We start with a nanobody whose CDR2, CDR3 and neighbouring framework sit against the loops and strands of its target, 7,8-dihydro-6-hydroxymethylpterin dimethyltransferase. The structures here are predictions, and every verdict on binding is computed from them, not measured.

Target sequence: MRIGGLQKVSLIDYPGKISAIVFTQGCNYRCPFCHNKELVYPEFYEEPIPEEDVLSFLEKRKGKLDAVVITGGEPTIQKDLPQFIKKIKSMGYLIKLDTNGSNPETLAELLKKSQIDYVAMDVKAPPSKYDTLTGVETDTKKTQKSIKTIIASGIPHEFRTTVMRPLLKPADVLSIAKEIKGARLYALQKYASPKDKAGSHSSYTSFTDEELARLKDEVKNRYDVDCLIR

Starting nanobody: EVQLVESGGGLVQPGGSLRLSCAASGFTRIFIVMAWYRQAPGKGRELVAGIFYDGRIYYADSVKGRFTISRDNAKNTLYLQMNSLRPEDTAVYYCAAYSGAGGGLSYTSHWGQGTLVTVSS

A model of the two together, with the target as the first chain:
């Protein structure tokens, strides 16, 4: 595991649980709005935290933390992710996985083996816009398979979309909502400029609060998916 | 409109005590979690203590045994009793409150403006 960060305690990243957050280093997307450039672009990588140091910390915190959130760049590009999760689960932790859904086979394996207890998956765009929102050539059949697998699993889960102009329009959000019909939760995430000297994002703007509120209501009314603004 | 207002900060000598309060207004729903964070000059913001609506409590190791967090759920008010204060406790202390969303699968966060605590001779 290439680990780019460790947050030793969070009260909020796993709902209702006291957790630690592991930030994996490396991502297969190059989203123009990414807030985690130090985990995505090799020129910004910081020195990796040794896996044994993270596991040693978690071993010492047994009984004091309830859960581990695995996020970062994209955790599923790490070939040893299942083994890393198994080690943490053997300590008695709950696992929340944040993912872009680009690796449905790894997701399916983890879910089948009850290795993850909560999934948050980003859905960046409708299929026709996926390459634009991710900054790379994507196979949207894989993300669609991940969506179906997560919904069918029956575990607590959410799908998330960062909404911003001019990349997305309200109709795009509704198209995504249709694809995730059956989901427990859809989060509309407000665009905020990346911290510090982010790339060229000056042309991107937030949806208004009024637009987000209308979208939230339309998602619920059209597709019966609980929706929130984050 | 939710507003969090901290009070009770100030200048105190080492070994002294302060009691911080955080009053929430403009909100009628339950805060699932309330917490104190602090930020010392030139350092990142760190979690000091947190309390869940059901009474579960977390303390950072650096303050355990010296600080006591409590909440009044009826008033949506959070307290931090700080005893045996040390110069390294000098920081701006922030109140945070988290309300439930998405049927308990998510939350909305609210933050105060902070109150300065200075521990110095």

Numbering runs sequentially along each chain, with no antibody scheme, and residues are the nanobody's unless marked as the target's. Val33, Leu47, Phe52, Tyr58, Tyr98 and Tyr107 cover a hydrophobic patch made by target Val9, Leu11, Ile12 and Ile18. Arg56 hydrogen-bonds to the backbone of target Gly16, and Asp61 pairs with target Arg61. CDR3 also reaches a second patch, target Tyr118, Leu185, Leu228 and Arg230.

Q: Phe52 in CDR2 rests on target Leu11, Gly16 and Ile18, while Gly102 in CDR3 grazes target Leu185 and Leu228. So if I introduce threonine in place of Phe52 and valine in place of Gly102, does predicted binding go down?

A: Yes, it drops sharply, and no reliable complex emerges. Threonine probably cannot cover what the ring covers, though valine could also hinder the loop. The starting design remains the template, the best design so far, on which each variant is built.

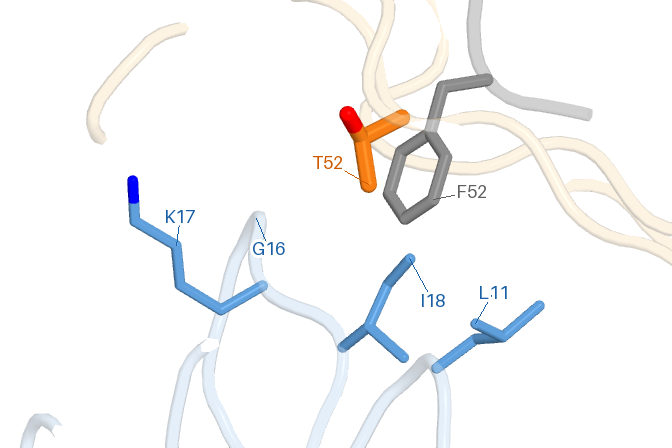
Threonine in place of Phe52, with the old side chain gray, the new one orange, and target Leu11, Gly16, Lys17 and Ile18 blue. The close-ups each come from a single predicted structure, whose polar contacts are dashed; the text goes by what most predictions agree on, which may be fewer bonds.

Q: Tyr58 in CDR2 lies against target Val9, Leu11 and Ile18, and Leu105 in CDR3 against target Tyr118 and Leu185. Does alanine in place of Tyr58, with glycine in place of Leu105, bring about stronger predicted binding than the template's?

A: Yes, stronger binding is predicted, and this becomes the template. Ala58 still meets target Leu11 and Ile18, while Gly105 makes only light contact. Phe52 gains target Lys17 and Tyr107 gains target Pro15, although Leu47 loses target Leu11. Less bulk may let those two rings settle closer.

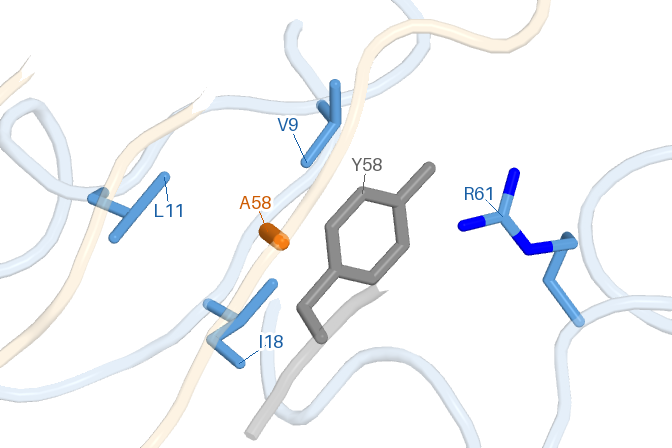
Alanine in place of Tyr58, beside target Val9, Leu11, Ile18 and Arg61.

Q: Ile57 in CDR2 brushes target Ile18, and Gly105 skims target Pro15, Tyr118 and Leu185. Compare the template with a variant carrying leucine in place of Ile57 and serine in place of Gly105: which is predicted to bind more tightly?

A: The template, by a wide margin. The variant finds no dependable placement, and such faint original contacts do not explain why.

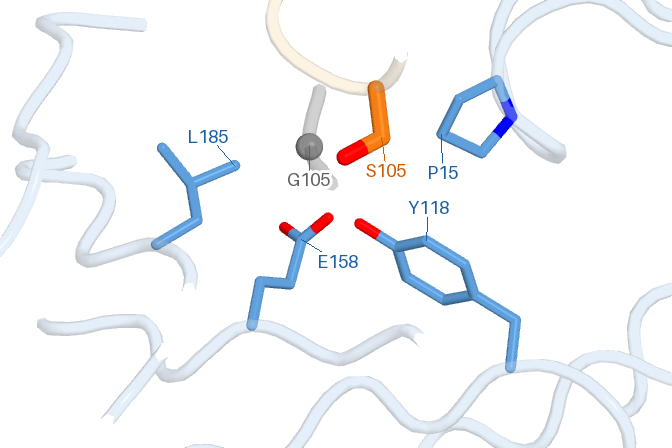
Serine in place of Gly105, near target Pro15, Tyr118, Glu158 and Leu185.

Q: Arg29 in CDR1 and Ala101 and Gly103 in CDR3 make no consistent target contact in the template. So if I introduce serine in place of Arg29, glycine in place of Ala101 and arginine in place of Gly103, does modelled binding go down?

A: No, it goes up, and all three changes carry forward. Ser29 makes no steady contact, Gly101 grazes target Leu228, and Arg103 just reaches target Asp226. A positive charge near that acid may help, but no single change can claim the gain.

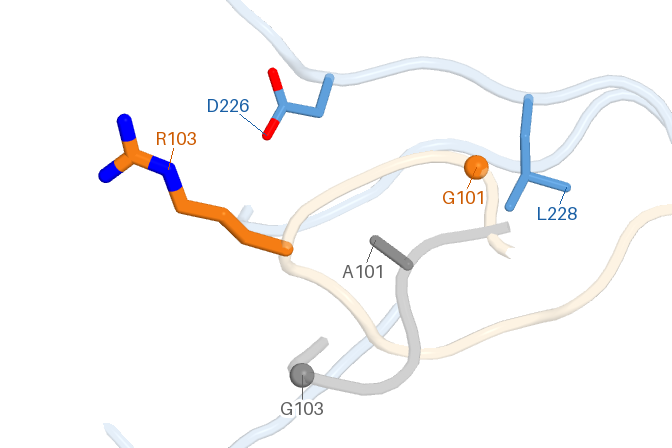
Arginine in place of Gly103 and glycine in place of Ala101, near target Asp226 and Leu228, with the old binder laid onto the new pose.

Q: Phe52 now covers target Leu11, Gly16, Lys17 and Ile18. Tyr107 in CDR3 leans on target Ile12 and Pro15 and hydrogen-bonds to the backbone of target Gly16. Does methionine in place of Phe52, with tryptophan in place of Tyr107, strengthen predicted binding?

A: No, predicted binding weakens greatly, with no convincing pose. Methionine is hydrophobic but lacks a flat face, and tryptophan is larger than tyrosine and lacks its hydroxyl. Either could spoil the fit.

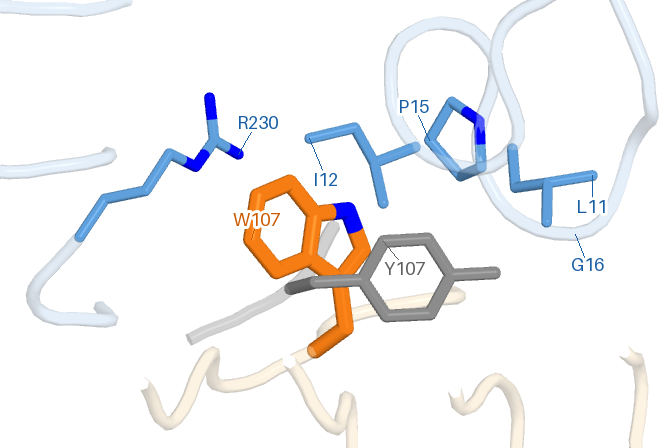
Tryptophan in place of Tyr107, with target Leu11, Ile12, Pro15, Gly16 and Arg230.

Q: Gly50 in CDR2 just touches target Leu11, on which Phe52 rests, and Tyr98 in CDR3 presses on target Ile12. Take leucine in place of Gly50, tyrosine in place of Phe52 and glycine in place of Tyr98. Which is expected to bind more tightly, variant or template?

A: The template, by far; the variant cannot be placed with confidence. Crowding at target Leu11 and lost cover over target Ile12 are both plausible causes.

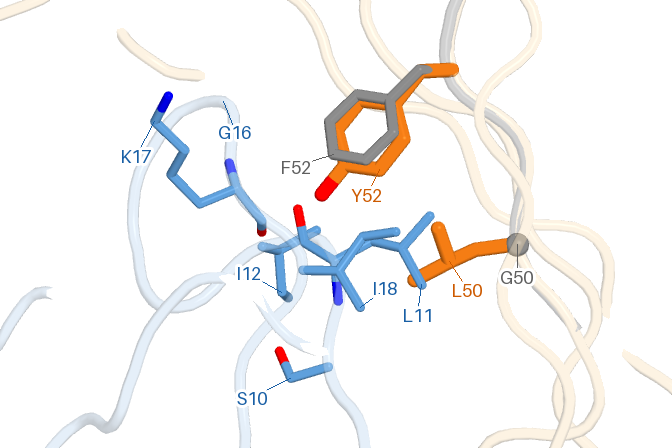
Tyrosine in place of Phe52 and leucine in place of Gly50, laid onto the template's pose near target Leu11, Ile12 and Ile18.

Q: Ile57 brushes target Ile18, and Ser106 in CDR3 hydrogen-bonds to target Glu158 and Arg230. So if I introduce histidine in place of Ile57 and glycine in place of Ser106, does computed binding go down?

A: No, it goes up, giving a new template. His57 still only brushes target Ile18, while Gly106 lies lightly against target Pro15, Tyr118, Glu158, Leu185, Leu228 and Arg230. Asp61 switches its salt bridge from target Arg61 to target Lys8, and Ala58 eases off target Leu11. Perhaps glycine lets CDR3 fit well enough to outweigh the lost hydrogen bonds, though histidine may contribute too.

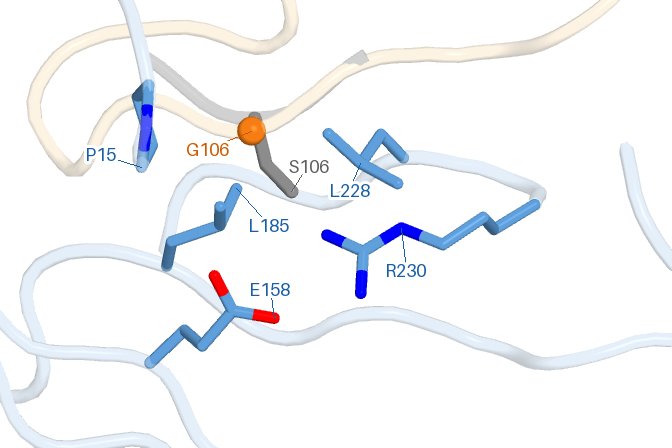
Glycine in place of Ser106, among target Pro15, Glu158, Leu185, Leu228 and Arg230.

Q: Phe52 spans target Leu11 and Gly16 through Ile18, His57 grazes target Ile18, and the backbone of Gly104 in CDR3 hydrogen-bonds to target Tyr118. Does leucine in place of each of Phe52, His57 and Gly104 bring about stronger predicted binding?

A: No, much weaker binding is predicted. Leu52 keeps target Leu11 and Ile18 but loses target Gly16 and Lys17. Leu57 has no lasting contact, and Leu104 trades the hydrogen bond for contact with target Asp226. Val33 also leaves target Ile12, and Tyr107 leaves target Pro15. Hydrophobicity alone seems a poor substitute for shape.

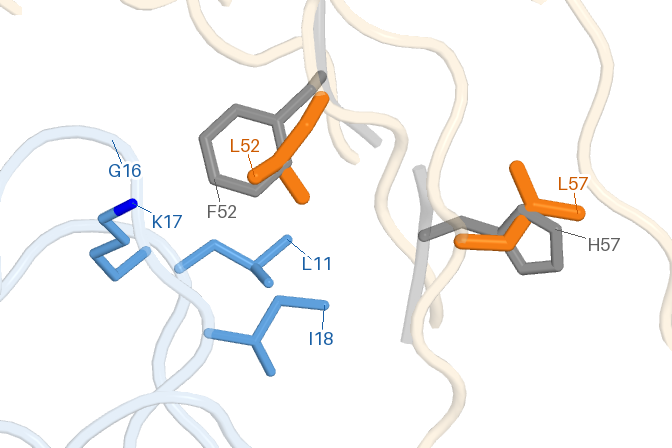
Leucine in place of both Phe52 and His57, with target Leu11, Gly16, Lys17 and Ile18.

Q: His57 and Ala58 lightly touch the patch around target Ile18, and Gly105 skims the one around target Tyr118. Compare the template with isoleucine in place of His57, tyrosine in place of Ala58 and threonine in place of Gly105: which is modelled to bind more tightly?

A: The template, by a long way. Tyr58 regains its hold on target Val9, Leu11 and Ile18, but the nanobody shifts. Thr105 only grazes target Lys190, Phe52 loses target Lys17, and Gly104 loses its bond to target Tyr118. Added bulk may buy local contact at the expense of the overall fit.

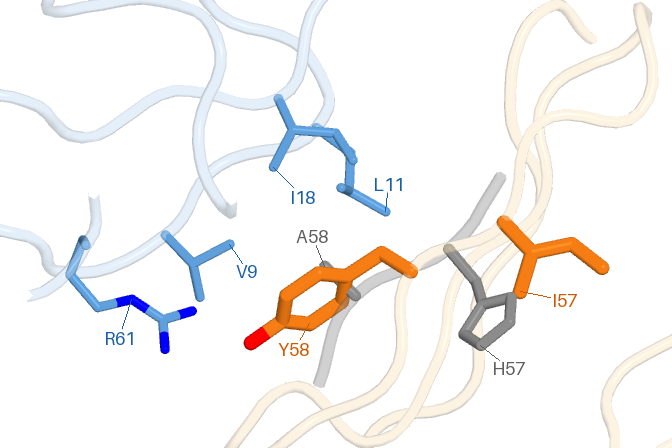
Tyrosine in place of Ala58 and isoleucine in place of His57, beside target Val9, Leu11, Ile18 and Arg61.

Q: Gly50 sits by target Leu11, and Arg56 in CDR2 hydrogen-bonds to the backbone of target Gly16. So if I introduce glutamate in place of Gly50 and tyrosine in place of Arg56, does predicted binding go down?

A: Yes, it falls steeply, leaving no trustworthy pose. Burying a charge against leucine is probably costly, and losing arginine's bond may add to that.

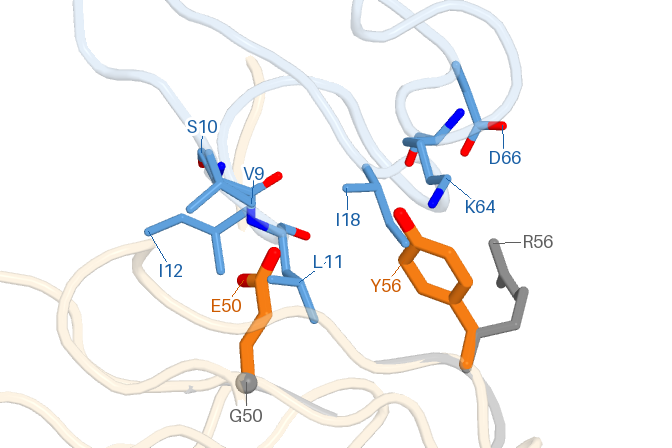
Tyrosine in place of Arg56 and glutamate in place of Gly50, laid onto the template's pose near target Leu11, Ile18 and Asp66.

Q: Gly50 grazes target Leu11, Tyr59 in CDR2 grazes target Val9, and Gly101 skims target Leu185, Asp226 and Leu228. Does asparagine in place of both Gly50 and Tyr59, with alanine in place of Gly101, give stronger computed binding?

A: No, computed binding is far weaker, with no well-defined complex. Earlier templates accommodate Ala101, so suspicion falls on the asparagines. Position 50 may have no room for a side chain, though it is not changed alone here.

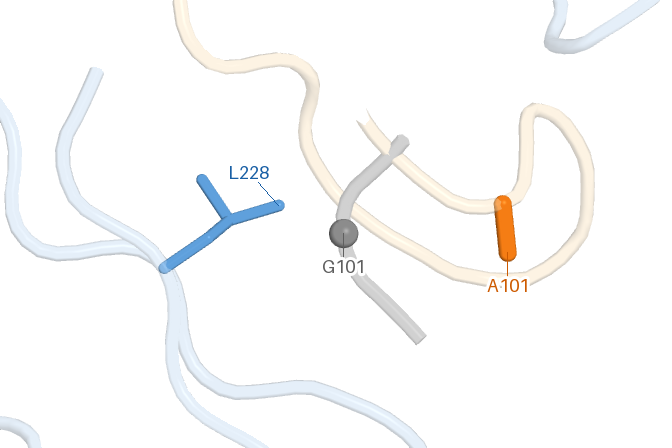
Alanine in place of Gly101, laid onto the template's pose beside target Leu228.

Q: Arg56 bonds to the backbone of target Gly16, and in this template Arg103 forms a salt bridge with target Asp226. With lysine in place of Arg56 and asparagine in place of Arg103, which is predicted to bind more tightly, variant or template?

A: Neither; they look equivalent, so the template stays. Asn103 merely brushes target Arg184 and Asp226. Lys56 gives up the backbone bond but lies on target Ile18 and pairs with target Asp66, while Asp61 regains target Arg61. The gains and losses may cancel.

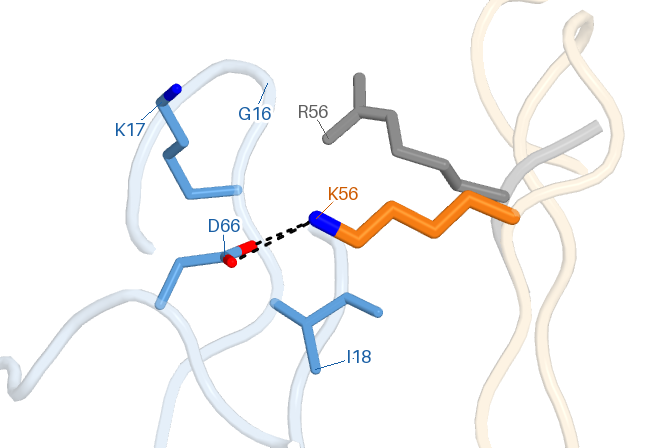
Lysine in place of Arg56, with target Gly16, Lys17, Ile18 and Asp66.

Q: Ile51 in CDR2 scarcely meets target Leu11, while Arg56 and Gly104 hydrogen-bond to target Gly16 and Tyr118, respectively. So if I introduce glutamate in place of Ile51, lysine in place of Arg56 and threonine in place of Gly104, does expected binding go down?

A: Yes, it drops heavily, and no credible pose appears. Lys56 is tolerated in the previous variant, which points toward the other changes. Glutamate may disturb the nanobody's own packing, and threonine may resist a backbone shape that glycine adopts easily.

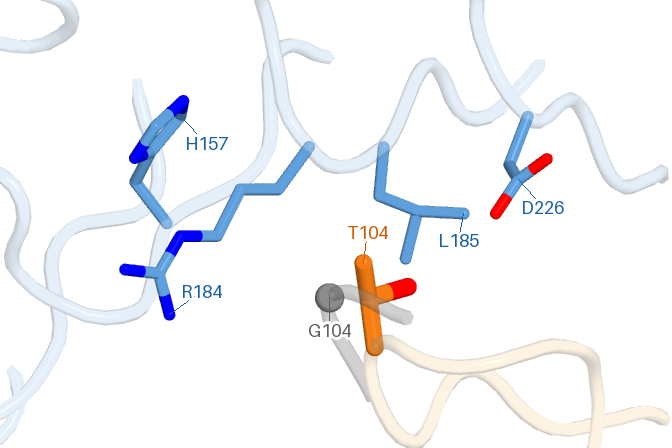
Threonine in place of Gly104, near target His157, Arg184, Leu185 and Asp226.

Q: His57 brushes target Ile18, and Gly105 skims target Pro15, Tyr118, Leu185 and Leu228. Does leucine in place of His57, with serine in place of Gly105, bring about stronger predicted binding on this template?

A: No, predicted binding weakens greatly. Leu57 keeps the light contact and Ser105 hydrogen-bonds to target Tyr118, but Gly104 loses its own bond to that residue and Val33 loses target Ile12. The new bond appears to come at the cost of a better arrangement.

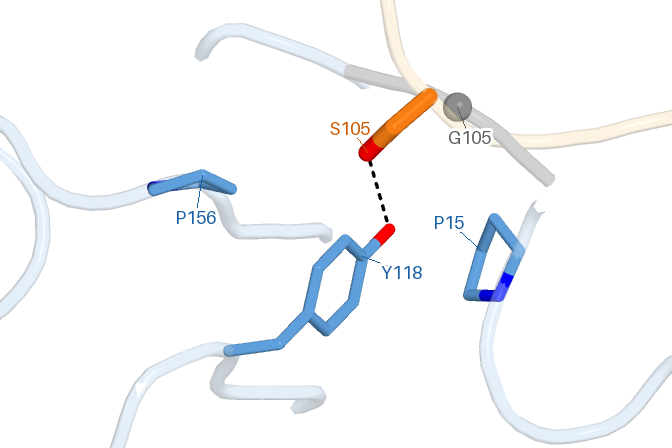
Serine in place of Gly105, beside target Pro15, Tyr118 and Pro156.

Q: Tyr98 and Tyr107 both press on target Ile12. Tyr107 also covers target Pro15, bonds to the backbone of target Gly16, and bonds through its own backbone to target Arg230. Compare the template with isoleucine in place of Tyr98 and histidine in place of Tyr107: which is computed to bind more tightly?

A: The template, by a large margin. Ile98 still meets target Ile12, but Val33 no longer does, and His107 rests on target Arg230 instead of the loop. Losing Tyr107's grip is the likelier cause, though the two changes come together.

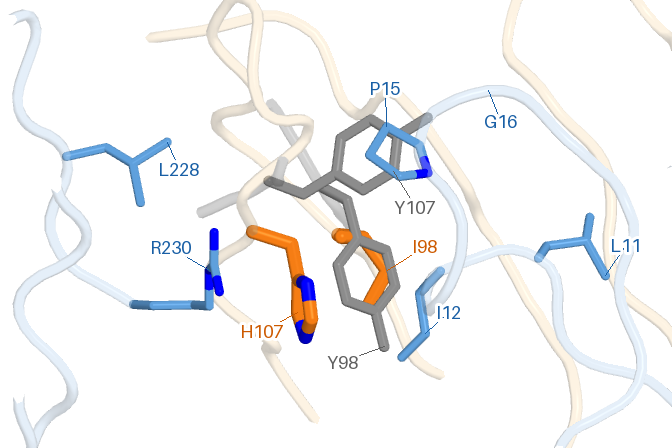
Histidine in place of Tyr107 and isoleucine in place of Tyr98, with target Ile12, Pro15, Gly16 and Arg230.

Q: Phe52 covers the loop around target Leu11 and Gly16, Gly102 grazes target Asp226, and Gly104 bonds to target Tyr118. So if I introduce glutamate in place of Phe52, histidine in place of Gly102 and tyrosine in place of Gly104, does modelled binding go down?

A: Yes, it drops a long way, with no reliable placement. A carboxylate probably suits the hydrophobic patch poorly, and two new rings may crowd CDR3.

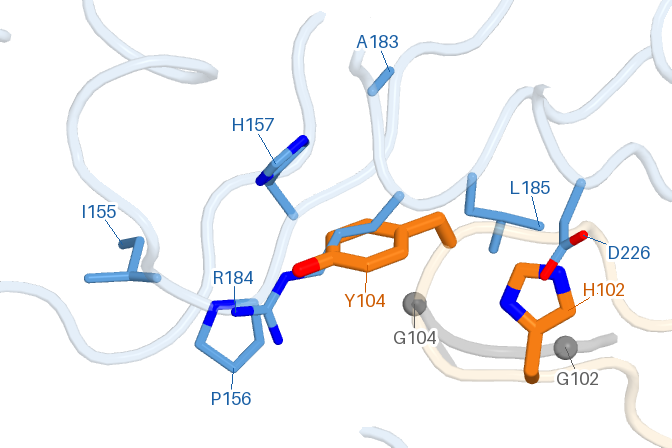
Tyrosine in place of Gly104 and histidine in place of Gly102, laid onto the template's pose near target His157, Arg184, Leu185 and Asp226.

The best design overall carries Ser29, His57, Ala58, Gly101, Arg103, Gly105 and Gly106. Its interface is confidently modelled, and it is predicted to bind far better than the start.

Final nanobody: EVQLVESGGGLVQPGGSLRLSCAASGFTSIFIVMAWYRQAPGKGRELVAGIFYDGRHAYADSVKGRFTISRDNAKNTLYLQMNSLRPEDTAVYYCAAYSGGGRGGGYTSHWGQGTLVTVSS

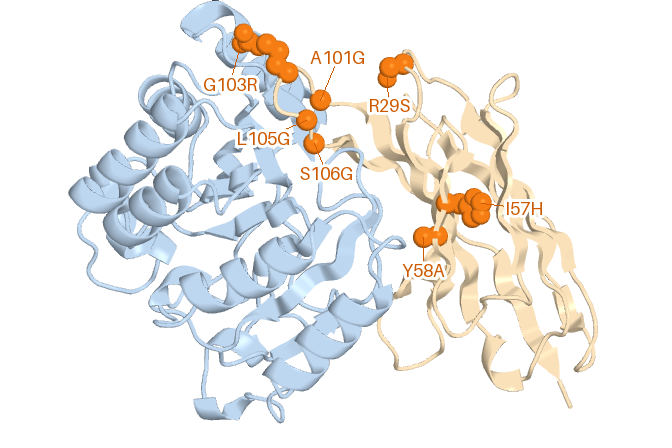
The whole final complex, target pale blue and nanobody pale orange, with side chains that differ from the start as orange spheres.

What does this target want from a binder? The predictions favor close hydrophobic cover from target Val9 to Ile18: phenylalanine at 52 and tyrosine at 107, supported by Val33, Leu47 and Tyr98. They favor small residues nearby, with glycine at 50 and alanine at 58. They also favor glycines at 104 to 106, in a CDR3 that hydrogen-bonds through its backbone to target Tyr118 and Arg230, and through Thr108 to the backbone of target Ile229.

Around that core, Arg56 bonds to target Gly16, Asp61 pairs with target Lys8, and Arg103 pairs with target Asp226. These polar contacts look more negotiable, and the design even tolerates its own Lys64 near the like charge of target Lys64. Because the changes come in groups, each preference is an inference, but the predictions argue against replacing the rings at 52 and 107, adding a side chain at 50, or filling in the glycines at 102, 104 and 105.